Reshaping a nanobody against a halobacterial Amphi-Trp protein

An arginine projected from a helix in the middle of the binding site, a positive charge on a face otherwise rich in acidic side chains. It belonged to the target, an Amphi-Trp domain-containing protein from Halobacteria.

The target sequence was: MPEEQLFKTEEQSPRAEIARALRDAADQIDSGHVTLASDTAEQRVTVPEQPRFEVELERLTDSDSGEQRYELEYEIRWTQ

The starting binder was a nanobody (VHH) with this sequence: QVQLQESGGGLVQAGGSLRLSCAASGTISRFGSLGWYRQAPGKERELVAGIYSSGRTEYADSVKSRFTISRDNAKNTVYLQMNSLKPEDTAVYYCAAHYAATPSPAYWGQGTQVTVSS

Backbone model:
């Protein structure tokens, strides 16, 4: 399936600030209405009552250096 | 694109009260949260109080029960009621706004000085 990116932000931030952002997101999800906004874009999303929620933790190891990178993902998915 | 302007700071004796205001130049409904931070000399900036778009609030332990954050969406203004002030509350207070699910504030105010004398 082709992918279309409708909204993206990315930043390095202290974990306490990330937690605060996630608390805000949780309140919006509970209401069923999420607004994603930046200086240049806004997306309003309606989350259905029973979406699929996935949690994933991955570790990627560089074969040459042995450096390890971690990704923790919280995903909410549904079809319309 | 949005400007935040604090007011209400000043000099007050310990035990006194102040009310800070933060007026926004535009509609604040697009932000996921609004908050007050403070920075005392020689210290890092810290969150004092936050209010989410849901109306839910949060406070630093050091100010809990003494400070109250509120907002007036019709006036695009956020308030910090500061009661039972202590010399340790002396700092520059900043208003900040976050876009939804975004850790760093999108906008900061210029700050207002609060000085609490013993």
């Amino acid at each position: 399936m082709p992918e279309e990116q409708l909204f993206k932000t990315e930043e390095q931030s202290p974990r306490a600030e990330i937690a605060r952002a996630l608390r805000d997101a949780a309140d919006q999800i509970d209401s069923g209405h999420v607004t994603l906004a930046s200086d240049t874009a806004e997306q309003r999303v309606t989350v259905p009552e029973q979406p699929r929620f996935e949690v994933e933790l991955e570790r990627l190891t560089d074969s040459d250096s042995g450096e390890q990178r971690y990704e923790l993902e919280y995903e909410i998915r549904w079809t319309q | 694109q949005v400007q935040l302007q604090e007011s209400g700071g000043g000099l007050v004796q310990a035990g006194g009260s102040l009310r800070l205001s933060c007026a926004a130049s535009g509609t604040i409904s697009r932000f996921g949260s609004l908050g007050w931070y403070r920075q005392a000399p020689g210290k890092e900036r810290e969150l004092v109080a936050g209010i989410y778009s849901s109306g839910r609030t949060e406070y630093a332990d050091s100010v809990k029960s003494r400070f109250t954050i509120s907002r007036d969406n019709a006036k695009n203004t956020v308030y910090l009621q500061m009661n039972s002030l202590k010399p340790e509350d002396t700092a520059v207070y900043y208003c900040a706004a976050h876009y939804a699910a975004t850790p760093s504030p999108a906008y900061w105010g210029q700050g207002t000085q609060v000085t609490v004398s013993s």

All structures here were modelled, and every effect on binding was a computed estimate that no experiment has checked. Residues are numbered sequentially along each chain, not by an antibody scheme.

The central arginine was target R20. At the start, the nanobody's CDR2 loop faced it and the neighboring target residues R23, D24 and D27. CDR3 reached across the helix toward target E11 on one side and target A37, S38 and D39 on the other. Each design was made from the best design so far and compared with it.

The first design, A101L in CDR3, was predicted to diminish binding. The alanine had used its backbone to hydrogen bond with target D24, and with leucine the complex could not be modelled reliably. A backbone bond needs the loop to lie close to its partner, so the larger side chain may have lacked room.

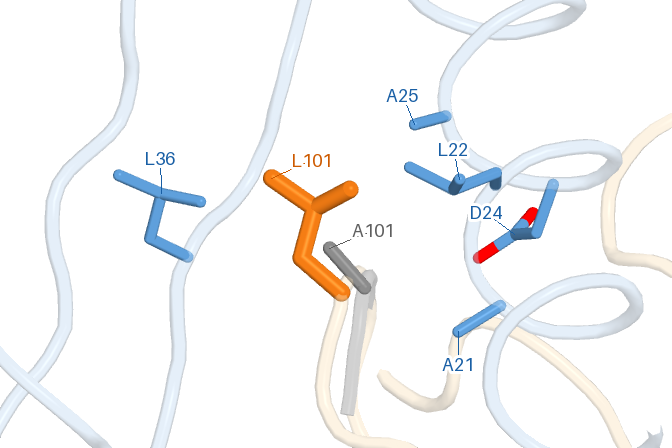
Binder substitution A101L beside target A21, L22, D24, A25 and L36, with the old side chain in gray, the new one in orange and target residues in blue. Here and below, any dashes link polar atoms that lie close in one sampled model; the description keeps to bonds found in a majority of the models.

With Y52D in CDR2, the modelled interaction got weaker. The tyrosine had rested against target R20, R23 and D24, whereas the aspartate version had no dependable placement. An acid can look attractive beside arginines, but this one gave up a broad ring and may have been repelled by target D24.

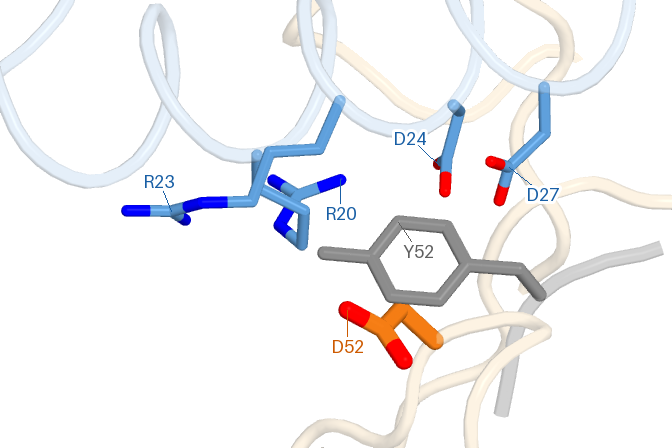
Binder substitution Y52D with target R20, R23, D24 and D27.

T102R, in CDR3, left predicted binding about the same. Threonine had only grazed target T9, E11 and A21, while arginine lay against T9 and formed a salt bridge with E11. Meanwhile binder Y52 lost its packing against target R23. The gain and loss may have cancelled, and the substitution was not kept.

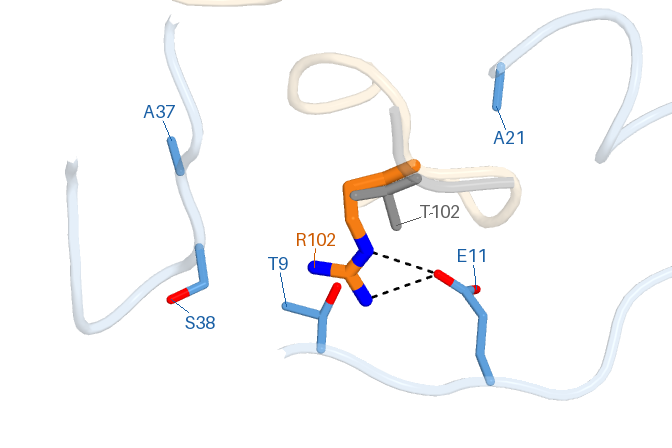
Binder substitution T102R near target T9, E11 and A21.

A design combining G32K in CDR1, Y52F in CDR2 and Y99K in CDR3 was far less likely to bind, by the model. Binder G32 had brushed target D24 and Q28, and binder Y52 had covered part of the helix. Binder Y99 had lain along target A37, S38 and D39, hydrogen bonding to D39. No reliable arrangement emerged afterward, so the damage could not be assigned to any one substitution.

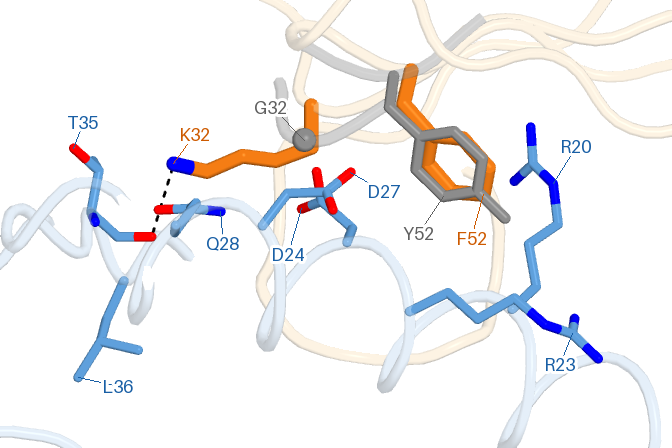
Binder substitutions Y52F and G32K near target R20, R23, D24, D27 and Q28.

R56E in CDR2, together with Y99R and P103L in CDR3, weakened the modelled interaction. Binder R56 had formed a salt bridge with target D27 and a hydrogen bond to the backbone of target R23. Binder P103 had nestled among target E11, S13, E17, I18 and A21, and the ring lying on target A37 to D39 was also removed. The new complex was too uncertain to interpret. Placing an acid opposite target D27 was a plausible cost, though it was not tested alone.

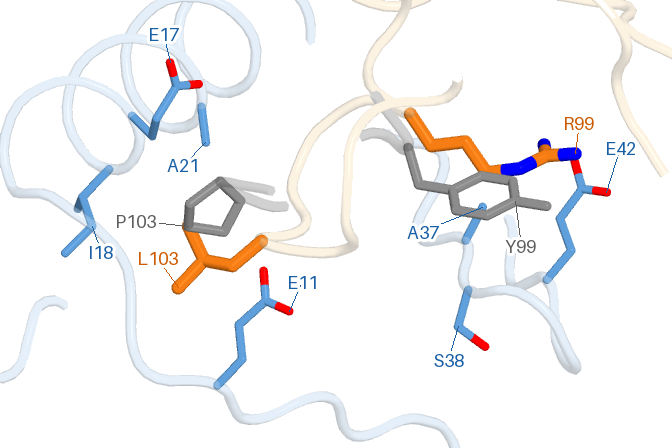
Binder substitutions P103L and Y99R near target E11, E17, I18, A21, A37 and S38.

H98Y in CDR3 made no appreciable difference to predicted binding. Histidine had made only glancing contact with target E17, and tyrosine reached over to lie against target R20. The added contact brought no evident benefit, so histidine stayed.

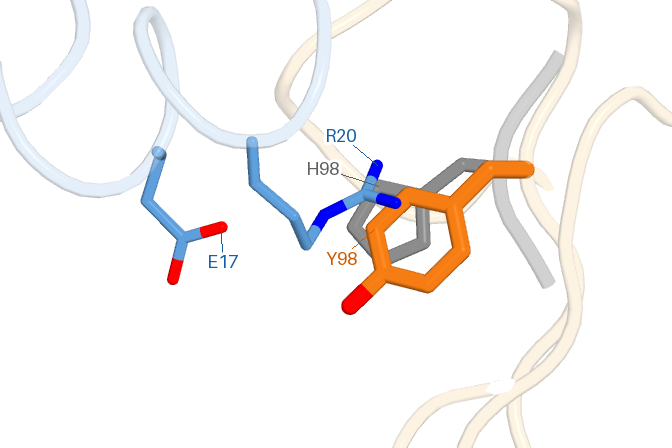
Binder substitution H98Y with target E17 and R20.

After H98A at the same position, the modelled interaction was about as strong as before. Alanine had no consistent contact with the target, although binder S53 gained a hydrogen bond to target D24. Since both a larger and a smaller residue were tolerated, this side chain probably contributed little. The starting nanobody remained the best design so far.

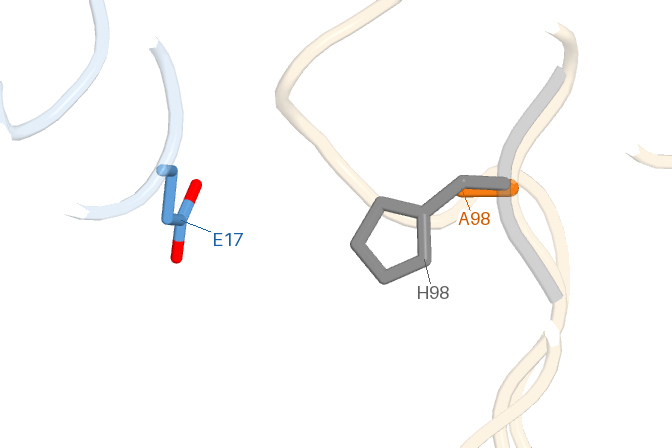
Binder substitution H98A with target E17.

S33L in CDR1 was predicted to boost binding. Serine had made no lasting contact, but leucine settled against target R20, which the binder's framework residue L47 also touched. Arginine has a hydrocarbon stalk and a flat head, both of which can pack against a nonpolar neighbor. H98Y had reached the same residue without benefit, so the position and fit of the leucine probably mattered. S33L was carried forward.

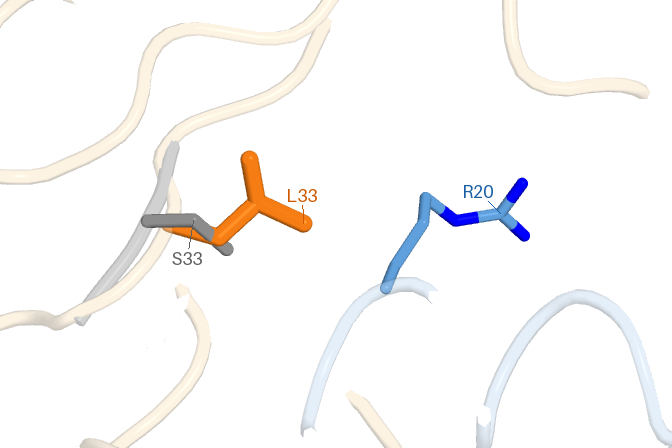
Binder substitution S33L with target R20.

When R30N in CDR1, R56W in CDR2 and T102Y in CDR3 were made together, the modelled interaction got much weaker. In the best design so far, binder R30 had formed a salt bridge with target E42 and binder R56 with target D27, while binder T102 had only skimmed target E11 and A21. The altered nanobody found no trustworthy position. Lost charge pairing and added bulk were both possible causes, and this design could not separate them.

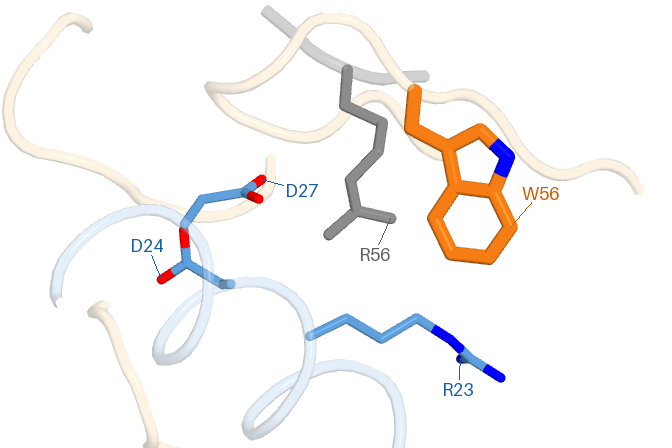
Binder substitution R56W with target R23, D24 and D27.

Y52K made the nanobody less likely to bind, by the model. Tyrosine had lain against target R23 and D24 and hydrogen bonded to R23, whereas lysine formed a salt bridge with target D27. Binder Y37 gained a hydrogen bond to target R20, but binder S54 lost its hold on target D27, and binder R56 lost its bond to the backbone of target R23. The lysine seemed to compete for an acid that already had partners, while offering no replacement for the ring.

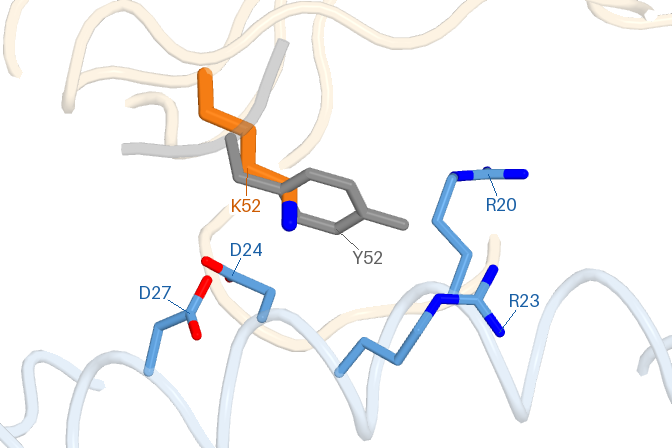
Binder substitution Y52K with target R20, R23, D24 and D27.

P103K in CDR3 was predicted to diminish binding sharply. Proline had fitted among target E11, S13, E17, I18 and A21, and with lysine no credible complex was obtained. The nearby glutamates might seem to invite a positive charge, but the spot also had nonpolar walls. It probably suited a compact ring that stiffened the loop as well.

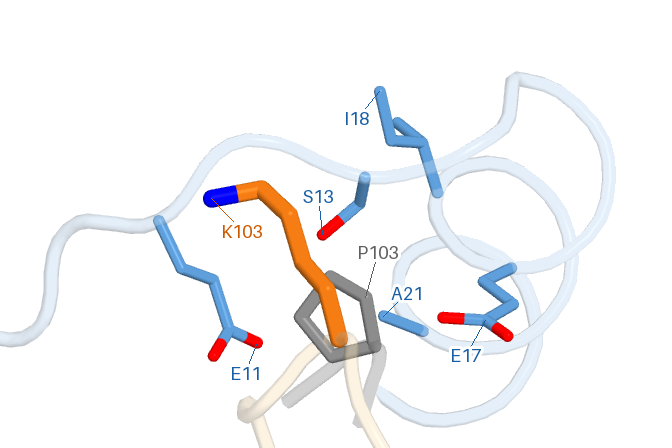
Binder substitution P103K among target E11, S13, E17, I18 and A21.

With Y99F in CDR3, predicted binding held about steady. Phenylalanine kept the packing along target A37, S38 and D39 but, lacking a hydroxyl, gave up the hydrogen bond to D39. This suggested that the ring was the useful part of the side chain. The best design so far still carried only S33L.

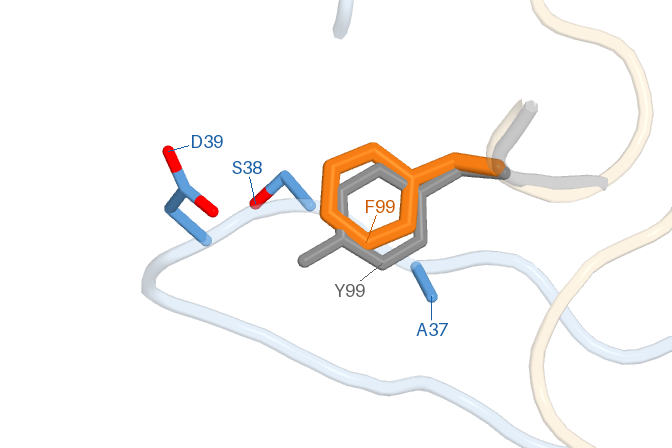
Binder substitution Y99F with target A37, S38 and D39.

T102I strengthened the modelled interaction. Where threonine had hardly reached target E11 and A21, isoleucine packed against target T9 on a strand, and binder S53 gained a hydrogen bond to target D24. Neither contact was a full explanation, since T102R had also reached target T9 and H98A had produced the same hydrogen bond, both without benefit. Isoleucine keeps threonine's branched shape, so it may have added nonpolar surface with little disturbance. T102I joined S33L in the best design so far.

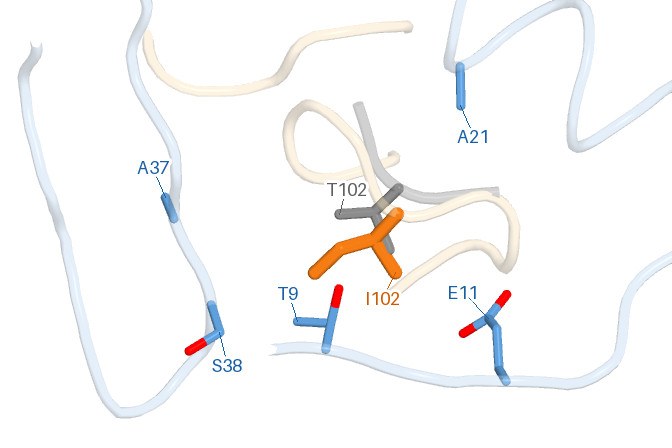
Binder substitution T102I near target T9, E11, A21 and S38.

The combination of S54Y in CDR2 with I102W and S104L in CDR3 was predicted to diminish binding greatly. Binder Y54 spread over target D27, Q28 and S31, trading serine's hydrogen bond to D27 for one to S31. Binder W102 lay against target I18 and L22 instead of T9. Binder S104 had hydrogen bonded to target E11 through both backbone and side chain, but leucine merely brushed E11 and E17. Elsewhere, binder S53 gained a backbone bond to target D24, and binder R56 lost contact with target R23. Together the bulky residues seemed to buy new packing at the expense of well-placed polar contacts.

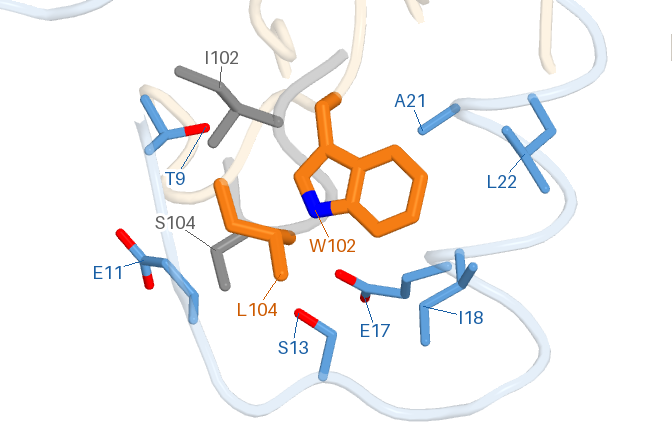
Binder substitutions I102W and S104L near target T9, E11, E17, I18 and L22.

R56Y in CDR2 left the nanobody much less likely to bind, by the model. Arginine had paired with target D27, lain against target R23 despite their like charges, and hydrogen bonded to the R23 backbone. The tyrosine version could not be placed with confidence. A neutral ring cannot form a salt bridge, which probably accounted for part of the loss.

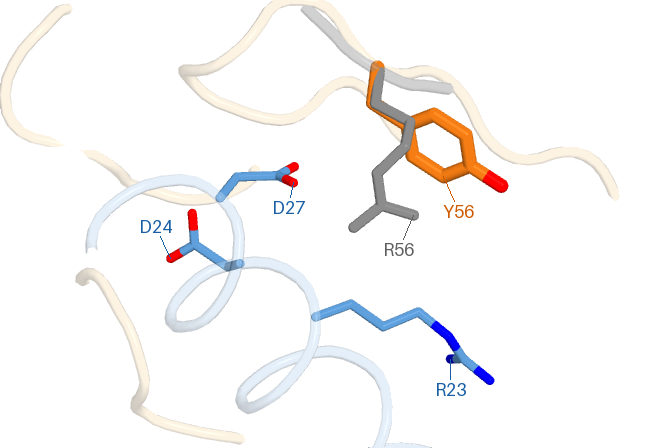
Binder substitution R56Y with target R23, D24 and D27.

With R56K, the modelled interaction got weaker. Lysine preserved the salt bridge to target D27 but made neither the backbone bond nor the packing with target R23, and binder Y52 stopped packing on that residue too. Set beside R56Y, this suggested that positive charge did only part of the job. Arginine's flat head can donate hydrogen bonds in several directions, which apparently let it span both target residues.

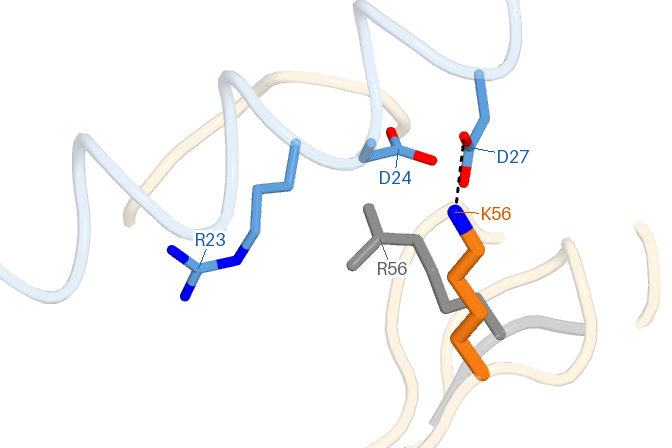
Binder substitution R56K with target R23, D24 and D27.

G32T in CDR1 was predicted to diminish binding. Glycine had scarcely met target D24, and threonine formed a hydrogen bond with it. However, binder Y52 lost its packing against target R20 and R23, along with its hydrogen bond to R23. Adding a side chain where there had been none may have shifted the loops enough to unseat a more valuable neighbor, and glycine was retained.

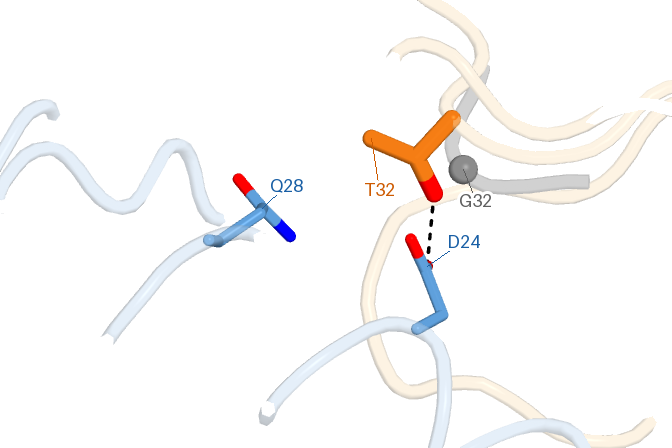
Binder substitution G32T with target D24 and Q28.

A design combining R30K in CDR1 with H98T and Y99F in CDR3 was more likely to bind, by the model. Binder R30 had formed a salt bridge with target E42 and a hydrogen bond to the backbone of target S38, whereas lysine only grazed target A37. Neither histidine nor threonine at binder position 98 made steady contact. Binder F99 stayed against target A37, S38 and D39 without tyrosine's hydrogen bond.

The new contacts appeared at unchanged residues. The backbone of binder A101 hydrogen bonded to target T9, binder I102 packed against target S38, and binder S104 hydrogen bonded to target E17. CDR3 may have settled into a better position, but no single substitution could be credited, and Y99F alone had earlier been neutral. All three were kept.

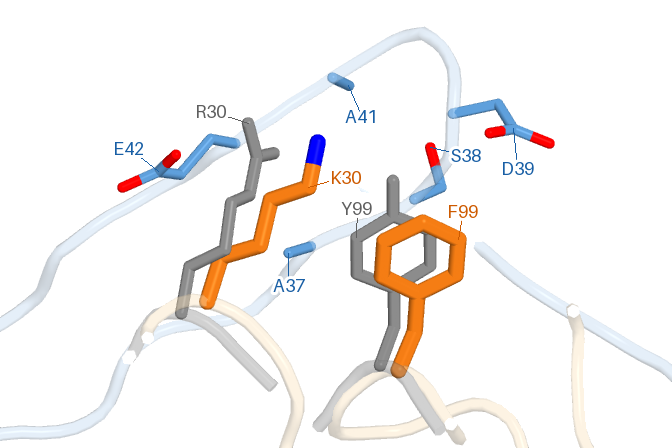
Binder substitutions Y99F and R30K near target A37, S38, D39 and E42.

The best design overall carried R30K, S33L, H98T, Y99F and T102I. Its predicted binding was far stronger than that of the starting nanobody, although its interface was modelled with only moderate confidence.

Its sequence was: QVQLQESGGGLVQAGGSLRLSCAASGTISKFGLLGWYRQAPGKERELVAGIYSSGRTEYADSVKSRFTISRDNAKNTVYLQMNSLKPEDTAVYYCAATFAAIPSPAYWGQGTQVTVSS

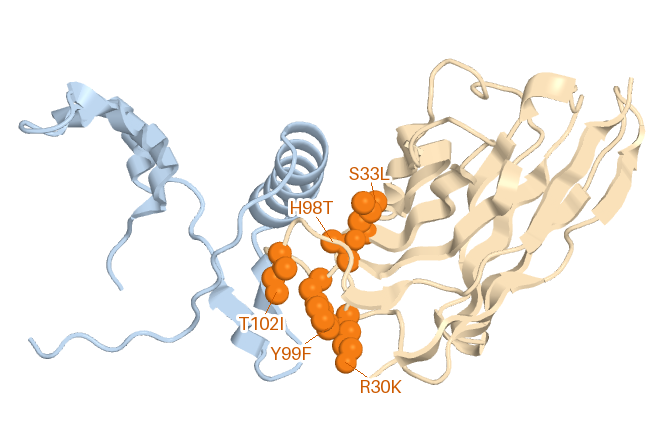
The whole final complex, with the target in pale blue, the binder in pale orange and the side chains that differ from the start as orange spheres.

Along the target's helix, the predictions favored a binder that packed against the arginines and gave the acids well-placed polar partners. Binder leucines 33 and 47 lay against target R20, and the ring of binder Y52 covered target R20, R23 and D24. Binder E58 supplied an acid for target R23, and the small binder serines 53 and 54 bonded to target D24 and D27, respectively. At binder position 56, arginine was preferred to lysine or tyrosine for linking target D27 and R23.

In CDR3, the predictions favored an aromatic ring at 99 against target A37 to D39, a small residue at 101, isoleucine at 102 against target T9, and proline at 103. They also favored designs that kept binder S104 bonded to target E11, while binder Y107, which was never varied, bonded to target D39. Binder position 98 was tolerant. The changes they disfavored were charged replacements for binder Y52 or P103, added bulk at binder G32 or A101, and new contacts gained by dislodging CDR2 from target R23 and D27.